The target is a Pyrobaculum protein of the archaeal PaREP1/PaREP8 family.

Target sequence: MSFVEFLKSVDGPLRFYLQYSLRKAGTDLENLREEEALRVIAKVAGGHVAEVFYAMYLESKQKGKLLALVSA

Starting nanobody, numbered sequentially along its chain: EVKLVESGGGLVQPGGSLRLSCAASGSVSSLEFEGWYRQTPGKQRDLVADIANDGETQYGDSVKGRFTISRDNTKNTVYLQMNSLKPEDTAVYYCYGMTFILRVYWGQGTQVTVSS

Computed backbone of the complex, before any changes:
């Protein structure tokens, strides 16, 4: 799962915040490119927010790896 | 810290209306976003409505045109006007508030039951 795919999976109030922030910057999740995603979020919402989303993404990847190993 | 208290839930007939209130206290100036979610037993919380500090709103597809979120800054209270209620709207309704540092506060929930 890529970082942009993770961002598209965010639910709850954080999803509204992400969508709101991207709209104010003149973009959206559909047009967000993988190679610039972290940089764009840091620009529109701030570096701390970008770090929070990226940490959530890394945590999601680790849980997915564990589930795949257990299921095999 | 922020405390949220919902009120206005109850039993109503199909086609009826209810107005929910969510009163915020504490560090209320830290809230940038507020809104409502709802939950039925055994299911995840579904978006009902969001409102940003600048007045921008978002609605769940199933409630668009029937529900309206609004905010009274003098009372630190967010309202959900629910019109044309259907049995499918039966749920526990939760108010939330979110700060600019992504800290989310939830209310205790209020039951809305739409039944003949």
């Amino acid at each position: 799962m890529s970082f942009v795919e993770f961002l598209k999976s965010v639910d709850g109030p954080l999803r509204f915040y992400l969508q709101y922030s991207l709209r104010k910057a003149g973009t959206d999740l559909e047009n967000l490119r993988e190679e610039e995603a972290l940089r764009v979020i840091a620009k529109v919402a701030g570096g701390h927010v970008a770090e929070v989303f990226y940490a959530m993404y890394l945590e999601s990847k680790q849980k997915g790896k564990l589930l795949a190993l257990v299921s095999a | 810290e922020v405390k949220l208290v919902e009120s206005g839930g109850g039993l109503v007939q199909p086609g009826g209306s209810l107005r929910l209130s969510c009163a915020a206290s504490g560090s209320v100036s830290s809230l940038e976003f507020e809104g409502w979610y709802r939950q039925t037993p055994g299911k995840q919380r579904d978006l009902v409505a969001d409102i940003a500090n600048d007045g921008e709103t978002q609605y769940g597809d199933s409630v668009k045109g029937r529900f309206t979120i609004s905010r009274d800054n003098t009372k630190n209270t967010v309202y959900l006007q629910m019109n044309s209620l259907k049995p499918e709207d039966t749920a526990v309704y939760y108010c939330y508030g979110m700060t600019f540092i992504l800290r989310v506060y939830w209310g205790q929930g209020t039951q809305v039951t739409v039944s003949s």

All structures were computer models, and every effect on binding was predicted from them rather than measured.

## Mutant 1: Ala52Pro + Leu102Ile

The binder's Ala52, in CDR2, lay against target Phe16 and Tyr20, while Leu102, in CDR3, met target Leu14, Tyr17, Val49, Val52 and Phe53. The mutant scored far below the starting design, which remained the working design. It could not be placed reliably on the target. Proline may have strained CDR2, or isoleucine's branching may have spoiled the fit of CDR3.

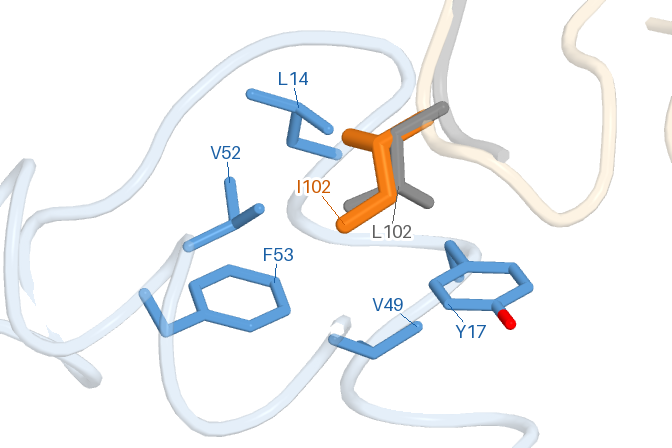
Leu102Ile beside target Leu14, Tyr17, Val49, Val52 and Phe53, with the old side chain gray, the new one orange and target residues blue. Here and below, any dashes link polar atoms that lie close in one sampled model; the discussion ignores those that don't recur across predictions.

## Mutant 2: Glu56Trp

Glu56, in CDR2, touched target Tyr20 and formed salt bridges with Arg23 and Lys24. This mutant was predicted to bind better and became the working design. Tryptophan spread across target Phe16, Gln19, Tyr20 and Arg23. Covering that partly aromatic surface apparently outweighed losing the salt bridges, including one from binder Asp54 to Lys24. Exposed charge pairs often contribute little because water competes for them.

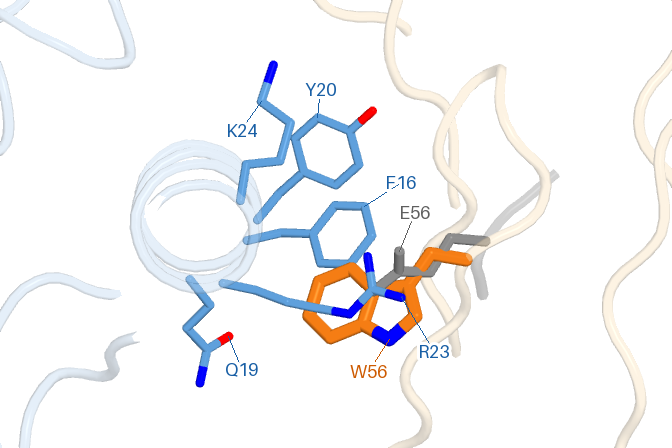
Glu56Trp with target Phe16, Gln19, Tyr20, Arg23 and Lys24.

## Mutant 3: Ile51Trp + Ala52Lys + Phe100Trp

In CDR2, Ile51 grazed target Phe16, and Ala52 met Phe16 and Tyr20. In CDR3, Phe100 hydrogen-bonded through its backbone to target Tyr17. Predicted binding was stronger, and all three changes were kept.

Trp51 and Lys52 had the same partners as their predecessors. Trp100 retained the backbone bond, settled against target Tyr17, Tyr20 and Ala45, and hydrogen-bonded to the Ala45 backbone. An indole offers both a broad face and an NH donor, making Trp100 a plausible contributor, though its effect was not isolated.

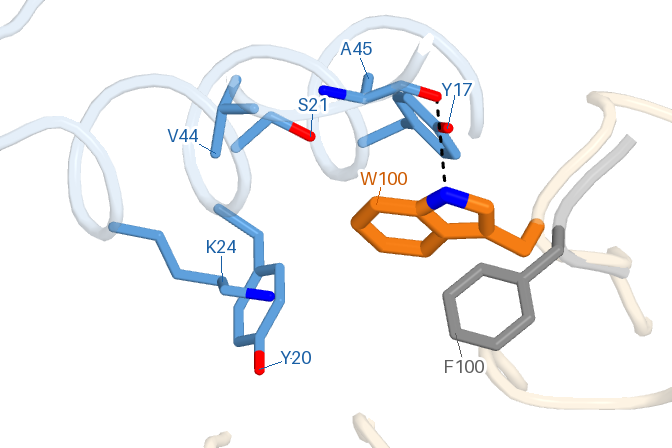
Phe100Trp among target Tyr17, Tyr20, Ser21, Lys24, Val44 and Ala45.

## Mutant 4: Phe33Val + Gln58Leu

Phe33, in CDR1, contacted target Phe16, Tyr17 and Tyr20. Gln58, in CDR2, touched Phe16 and hydrogen-bonded to target Gln19. The pair gave a far poorer predicted binder and was dropped.

Val33 fell short of Tyr20, and Leu58 kept only Phe16. Despite some new contacts elsewhere, binder Tyr37 lost its hydrogen bond to the target Gly12 backbone, and Trp100 parted from Tyr17. Removing a ring from the aromatic cluster may have unsettled the wider interface.

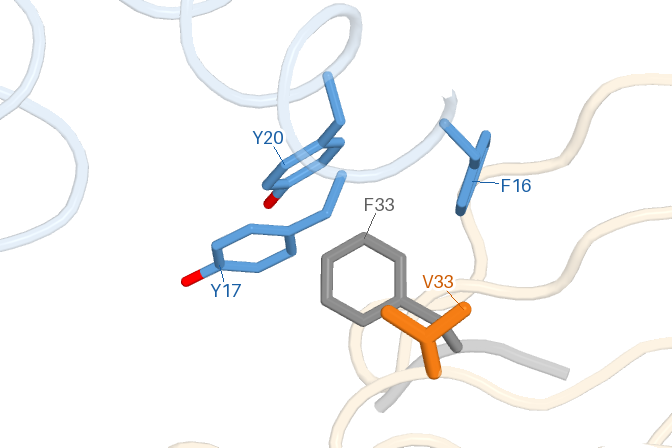
Phe33Val facing target Phe16, Tyr17 and Tyr20.

## Mutant 5: Asp54Phe + Trp100Tyr + Leu102Thr

Asp54, in CDR2, touched and hydrogen-bonded to target Tyr20. Trp100 bridged target Tyr17, Tyr20 and Ala45, and Leu102 met Tyr17, Val49, Val52 and Phe53. Predicted binding was far weaker, so the working design stood.

Phe54 found no lasting partner, and Tyr100 kept only the backbone bond to Tyr17. Thr102 touched target Leu14, Tyr17 and Val49 but missed Val52 and Phe53. Each position gave up contacts, so any of them could have contributed.

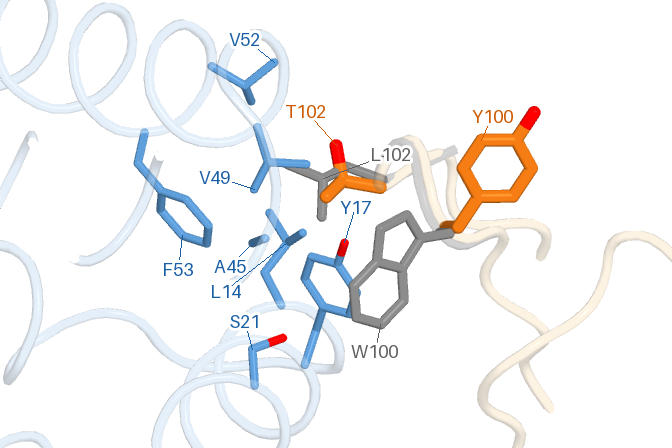
Trp100Tyr + Leu102Thr near target Leu14, Tyr17, Ala45, Val49, Val52 and Phe53.

## Mutant 6: Asp54Tyr + Leu102Trp

Asp54 supplied a hydrogen bond to target Tyr20, and Leu102 occupied the hydrophobic patch around target Val49, Val52 and Phe53. With large rings at both positions, the mutant was predicted to bind far worse and was discarded. No dependable binding arrangement emerged. Tryptophan may have been too bulky for the patch, although losing the aspartate could also have mattered.

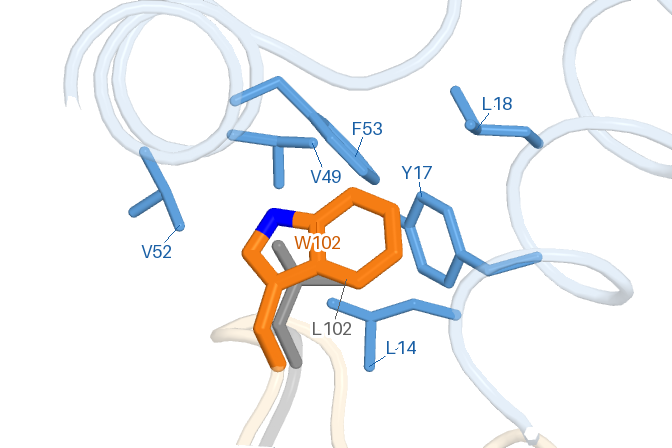
Leu102Trp, laid onto the working design's pose, with target Leu14, Tyr17, Leu18, Val49, Val52 and Phe53.

## Mutant 7: Leu102Asn

Leu102 rested against target Tyr17, Val49, Val52 and Phe53. This single change scored far below the working design and was not retained.

Asn102 made no persistent contact. Binder Ile101 instead met target Leu14, Val49 and Val52, while Trp100 lost Tyr17 and Tyr20. Asparagine is close to leucine in size, so polarity was the likely problem: an amide gains little by leaving water for a greasy surface, and the loop seemed to rearrange accordingly.

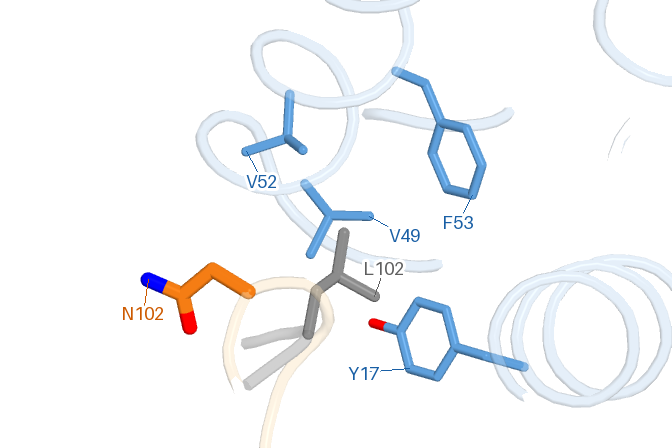
Leu102Asn with target Tyr17, Val49, Val52 and Phe53.

## Mutant 8: Lys52Ala + Gln58Phe + Trp100Phe

Lys52 lay along target Phe16 and Tyr20, Gln58 met Phe16 and Gln19, and Trp100 engaged Tyr17, Tyr20 and Ala45. The result was a much poorer predicted binder, and it was set aside.

Ala52 kept both partners, but Phe58 only brushed Phe16 and Phe100 had no stable contact. Leu102 also lost target Val52. Aromatic character alone did not appear sufficient at position 100, perhaps because phenylalanine lacks tryptophan's reach and donor group.

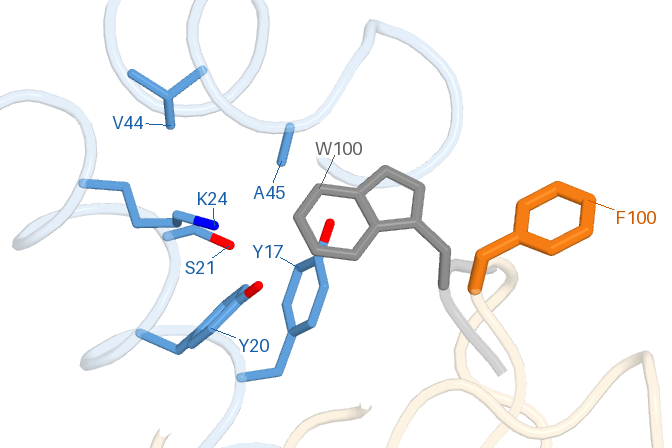
Trp100Phe among target Tyr17, Tyr20, Ser21, Lys24, Val44 and Ala45.

## Mutant 9: Gln58Leu + Thr99Asp

Gln58 touched target Phe16 and hydrogen-bonded to Gln19, while Thr99, in CDR3, only skimmed target Tyr17. Predicted binding proved far weaker, and neither change was adopted.

Leu58 stayed against Phe16, Asp99 made no consistent contact, and the adjacent Trp100 came away from target Tyr17 and Tyr20. A new charge at position 99 may have disturbed the loop that presented the tryptophan.

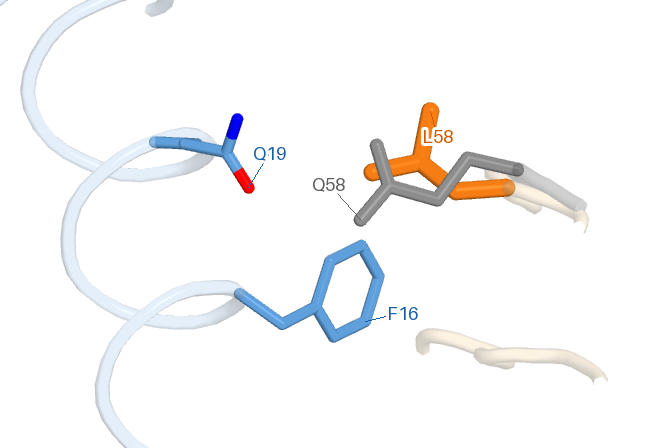
Gln58Leu beside target Phe16 and Gln19.

## Mutant 10: Lys52Ile + Asp54Ile

Both CDR2 residues touched target Tyr20, with Lys52 also meeting Phe16 and Asp54 providing a hydrogen bond. The mutant scored well below the working design and was not carried forward.

The isoleucines preserved the packing partners, but the hydrogen bond disappeared and Trp100 lost its packing against target Ala45. Added hydrophobicity seemingly did not compensate for the polar link, and two β-branched residues may have suited the loop poorly.

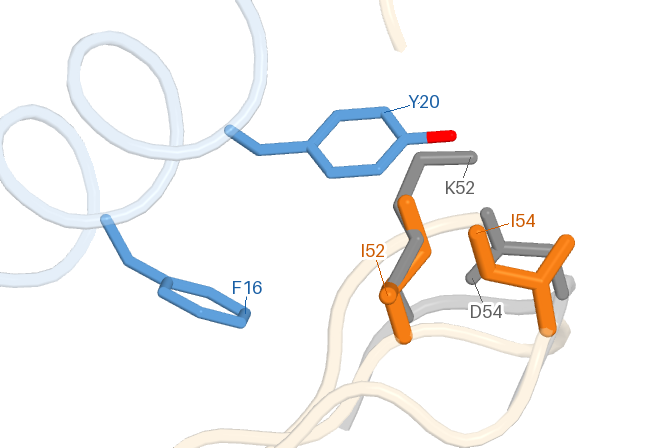
Lys52Ile + Asp54Ile next to target Phe16 and Tyr20.

## Mutant 11: Gln58Leu + Ile101Leu

Gln58 contacted target Phe16 and Gln19, whereas Ile101, in CDR3, had no regular partner. This combination was a better predicted binder and became the working design.

Leu58 kept Phe16 without the Gln19 hydrogen bond, and Leu101 reached target His48, possibly because leucine branches farther from the backbone. The credit could not be divided. Still, Leu58 was tolerated here, which pointed toward Phe33Val and Thr99Asp as the liabilities in mutants 4 and 9.

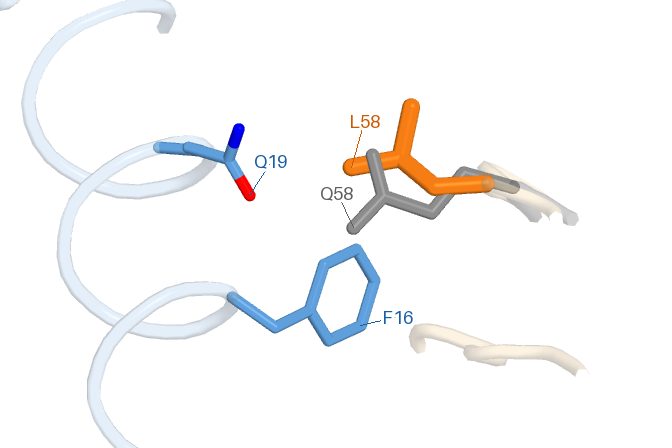
Gln58Leu with target Phe16 and Gln19.

## Mutant 12: Trp56Ile

Trp56 covered target Phe16, Gln19, Tyr20 and Arg23. With isoleucine there, the nanobody was predicted to bind far worse, so tryptophan stayed. Ile56 touched only Tyr20. Together with mutant 2, this suggested that the position needed a broad, flat side chain and that hydrophobicity alone was not enough.

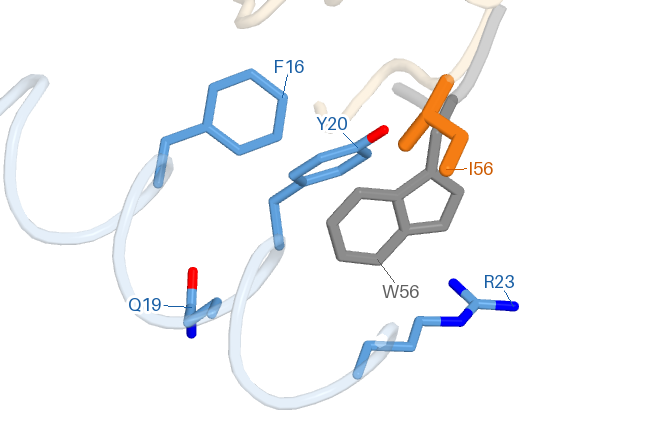
Trp56Ile facing target Phe16, Gln19, Tyr20 and Arg23.

## Mutant 13: Asp50Tyr

Asp50, in CDR2, sat against target Phe16. Predicted binding became much weaker, and the change was rejected. The modelled complex was too uncertain to yield contacts. A ring might seem a natural partner for Phe16, but the binder's Phe33, Lys52, Trp56 and Leu58 already surrounded it, perhaps leaving too little room.

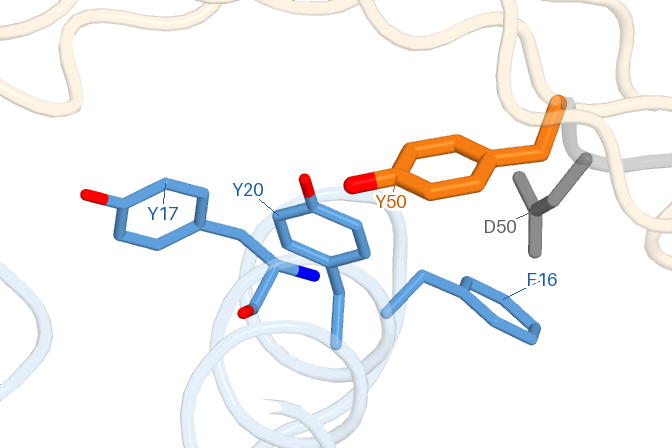
Asp50Tyr near target Phe16, Tyr17 and Tyr20.

## Mutant 14: Lys52Ala + Leu58Gln + Trp100Phe

Lys52 met target Phe16 and Tyr20, and Leu58 met Phe16. Trp100 touched target Tyr17, Tyr20 and Ala45, hydrogen-bonding to Tyr17 and the Ala45 backbone. These three reversions scored below the working design, which was retained.

Ala52 kept its partners and Gln58 regained the bond to target Gln19. Phe100, however, made only glancing contact with target Tyr17, Ala45 and Val49, and Leu102 lost Val49. As in mutant 8, a looser CDR3 was a plausible cause.

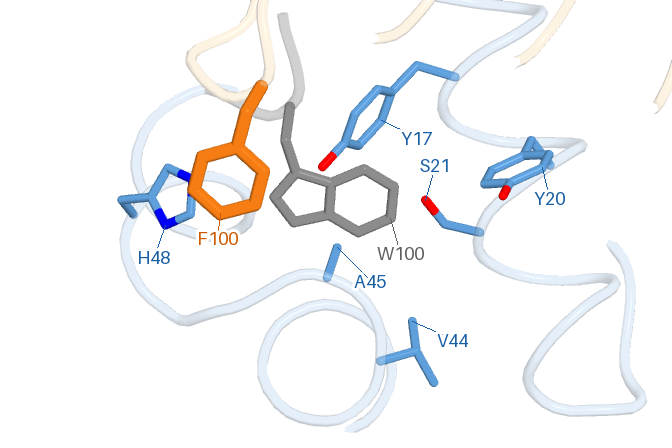
Trp100Phe with target Tyr17, Tyr20, Ser21, Val44, Ala45 and His48.

## Mutant 15: Trp56Leu + Leu101Tyr + Leu102Tyr

Trp56 spanned target Phe16, Gln19, Tyr20 and Arg23, Leu101 touched target His48, and Leu102 filled the patch between target Leu14 and Phe53. The mutant was a far poorer predicted binder and went no further. Modelling gave no trustworthy placement. Reduced coverage at position 56 and crowding in CDR3 were both possible explanations.

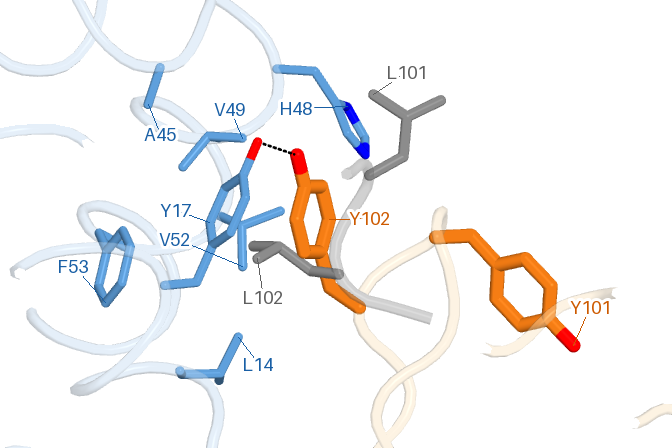
Leu101Tyr + Leu102Tyr among target Leu14, Tyr17, Ala45, His48, Val49, Val52 and Phe53.

## Mutant 16: Trp56Asp + Leu58Phe + Thr99Val

Trp56 and Leu58 shared target Phe16, with Trp56 extending to Gln19, Tyr20 and Arg23. Thr99 lightly touched target Tyr17. The trio scored far below the working design and was abandoned. Its position on the target remained unresolved. Aspartate could in principle pair with Arg23, but losing the indole was probably costly, and the other changes could not be judged separately.

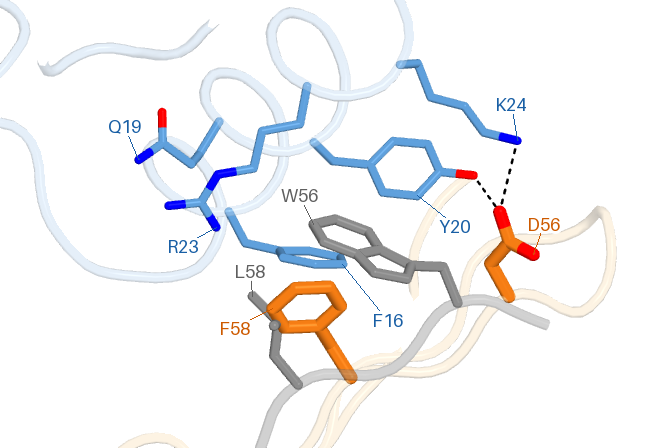
Trp56Asp + Leu58Phe beside target Phe16, Gln19, Tyr20, Arg23 and Lys24.

## Mutant 17: Phe33Val + Leu58Ile

Phe33 nestled among target Phe16, Tyr17 and Tyr20, and Leu58 adjoined Phe16. This mutant was predicted to bind much worse, leaving the working design unchanged.

Ile58 held on to Phe16, but Val33 reached only Tyr17. As in mutant 4, binder Tyr37 lost its bond to target Gly12 and Trp100 lost Tyr17. The repeated pattern suggested that Phe33 helped seat the whole binder.

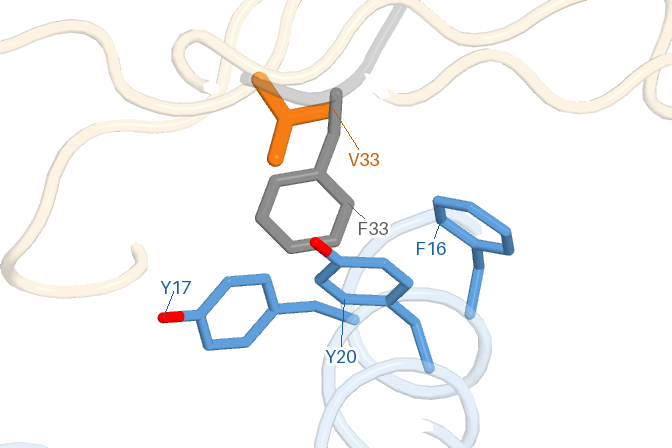
Phe33Val with target Phe16, Tyr17 and Tyr20.

## Mutant 18: Asp50Ile + Tyr96Phe

Asp50 touched target Phe16, and Tyr96, at the base of CDR3, rested on target Pro13. Predicted binding was far weaker, and both original residues stayed.

Ile50 and Phe96 kept those partners, and binder Val104 gained target Pro13 and Leu14. However, Lys52 lost Phe16 and Asp54 separated from target Tyr20. Ile50 may have displaced its CDR2 neighbors, though a role for the missing tyrosine hydroxyl could not be excluded.

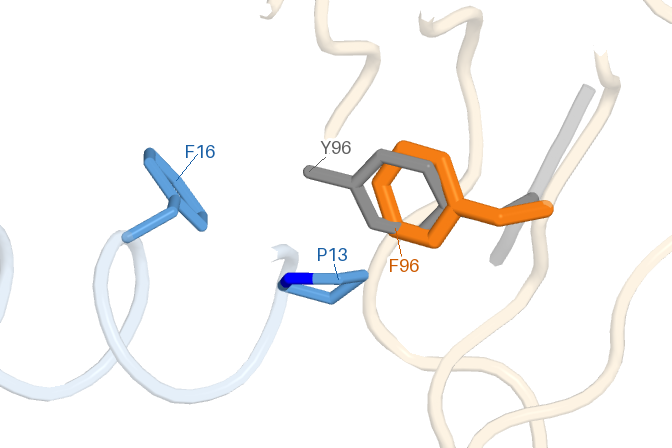
Tyr96Phe near target Pro13 and Phe16.

## Mutant 19: Lys52Ala + Leu101Ser

Lys52 contacted target Phe16 and Tyr20, and Leu101 leaned on target His48. The mutant was a poorer predicted binder and was not kept.

Ala52 retained both partners, but Ser101 scarcely reached His48. Trp100 gained His48 while losing its packing with target Tyr17 and Tyr20 and its bond to the Ala45 backbone. Either larger side chain might have helped hold the tryptophan in place.

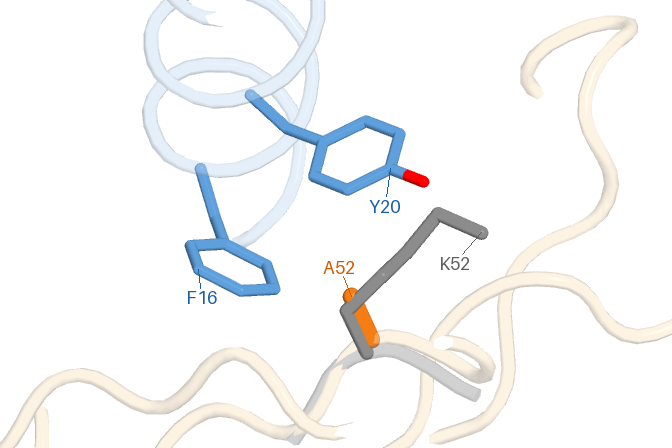
Lys52Ala beside target Phe16 and Tyr20.

## What the predictions favor

The best design was mutant 11, carrying Ile51Trp + Ala52Lys + Glu56Trp + Gln58Leu + Phe100Trp + Ile101Leu. It was predicted to bind far better than the starting nanobody, and its interface was modelled with confidence.

Final sequence: EVKLVESGGGLVQPGGSLRLSCAASGSVSSLEFEGWYRQTPGKQRDLVADWKNDGWTLYGDSVKGRFTISRDNTKNTVYLQMNSLKPEDTAVYYCYGMTWLLRVYWGQGTQVTVSS

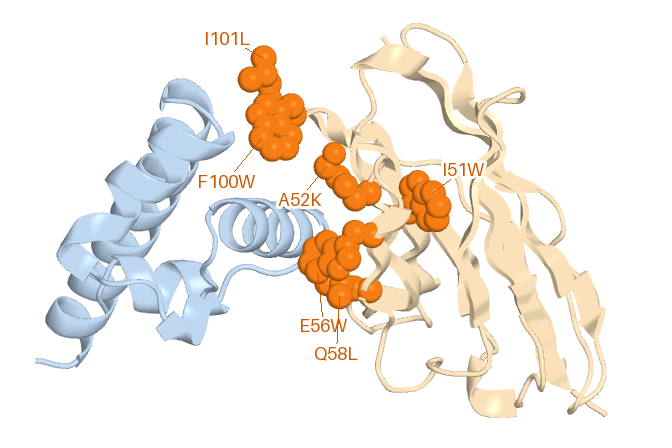
The final complex, with the target pale blue, the binder pale orange and side chains that differ from the start as orange spheres.

The predictions favored broad rings against the target's helical Phe16, Tyr17 and Tyr20, supplied by binder Phe33, Trp56 and Trp100. Trp56 had the most direct support, while Trp100 added hydrogen bonds to its packing. The target's hydrophobic patch of Leu14, Val49, Val52 and Phe53 favored leucine at binder position 102.

Around this core, the preferred design kept a compact Asp50 beside target Phe16 and a hydrogen-bonding Asp54 at Tyr20. Binder Tyr37, Tyr96, Met98 and Trp106 enclosed target Pro13. Leu58 and Leu101 suited target Phe16 and His48, although their individual benefits, like those of Trp51 and Lys52, were not established.

The clearest things to avoid were a smaller aliphatic residue at binder position 56, a polar one at 102 and a bulky ring at 50. Combined changes also argued against shrinking Phe33 or Trp100, enlarging Leu102, putting a charge at 99 or making 54 hydrophobic. Overall, the predictions favored closely fitted aromatic and aliphatic surfaces, supported by a few hydrogen bonds, over salt bridges to the target's Arg23 and Lys24.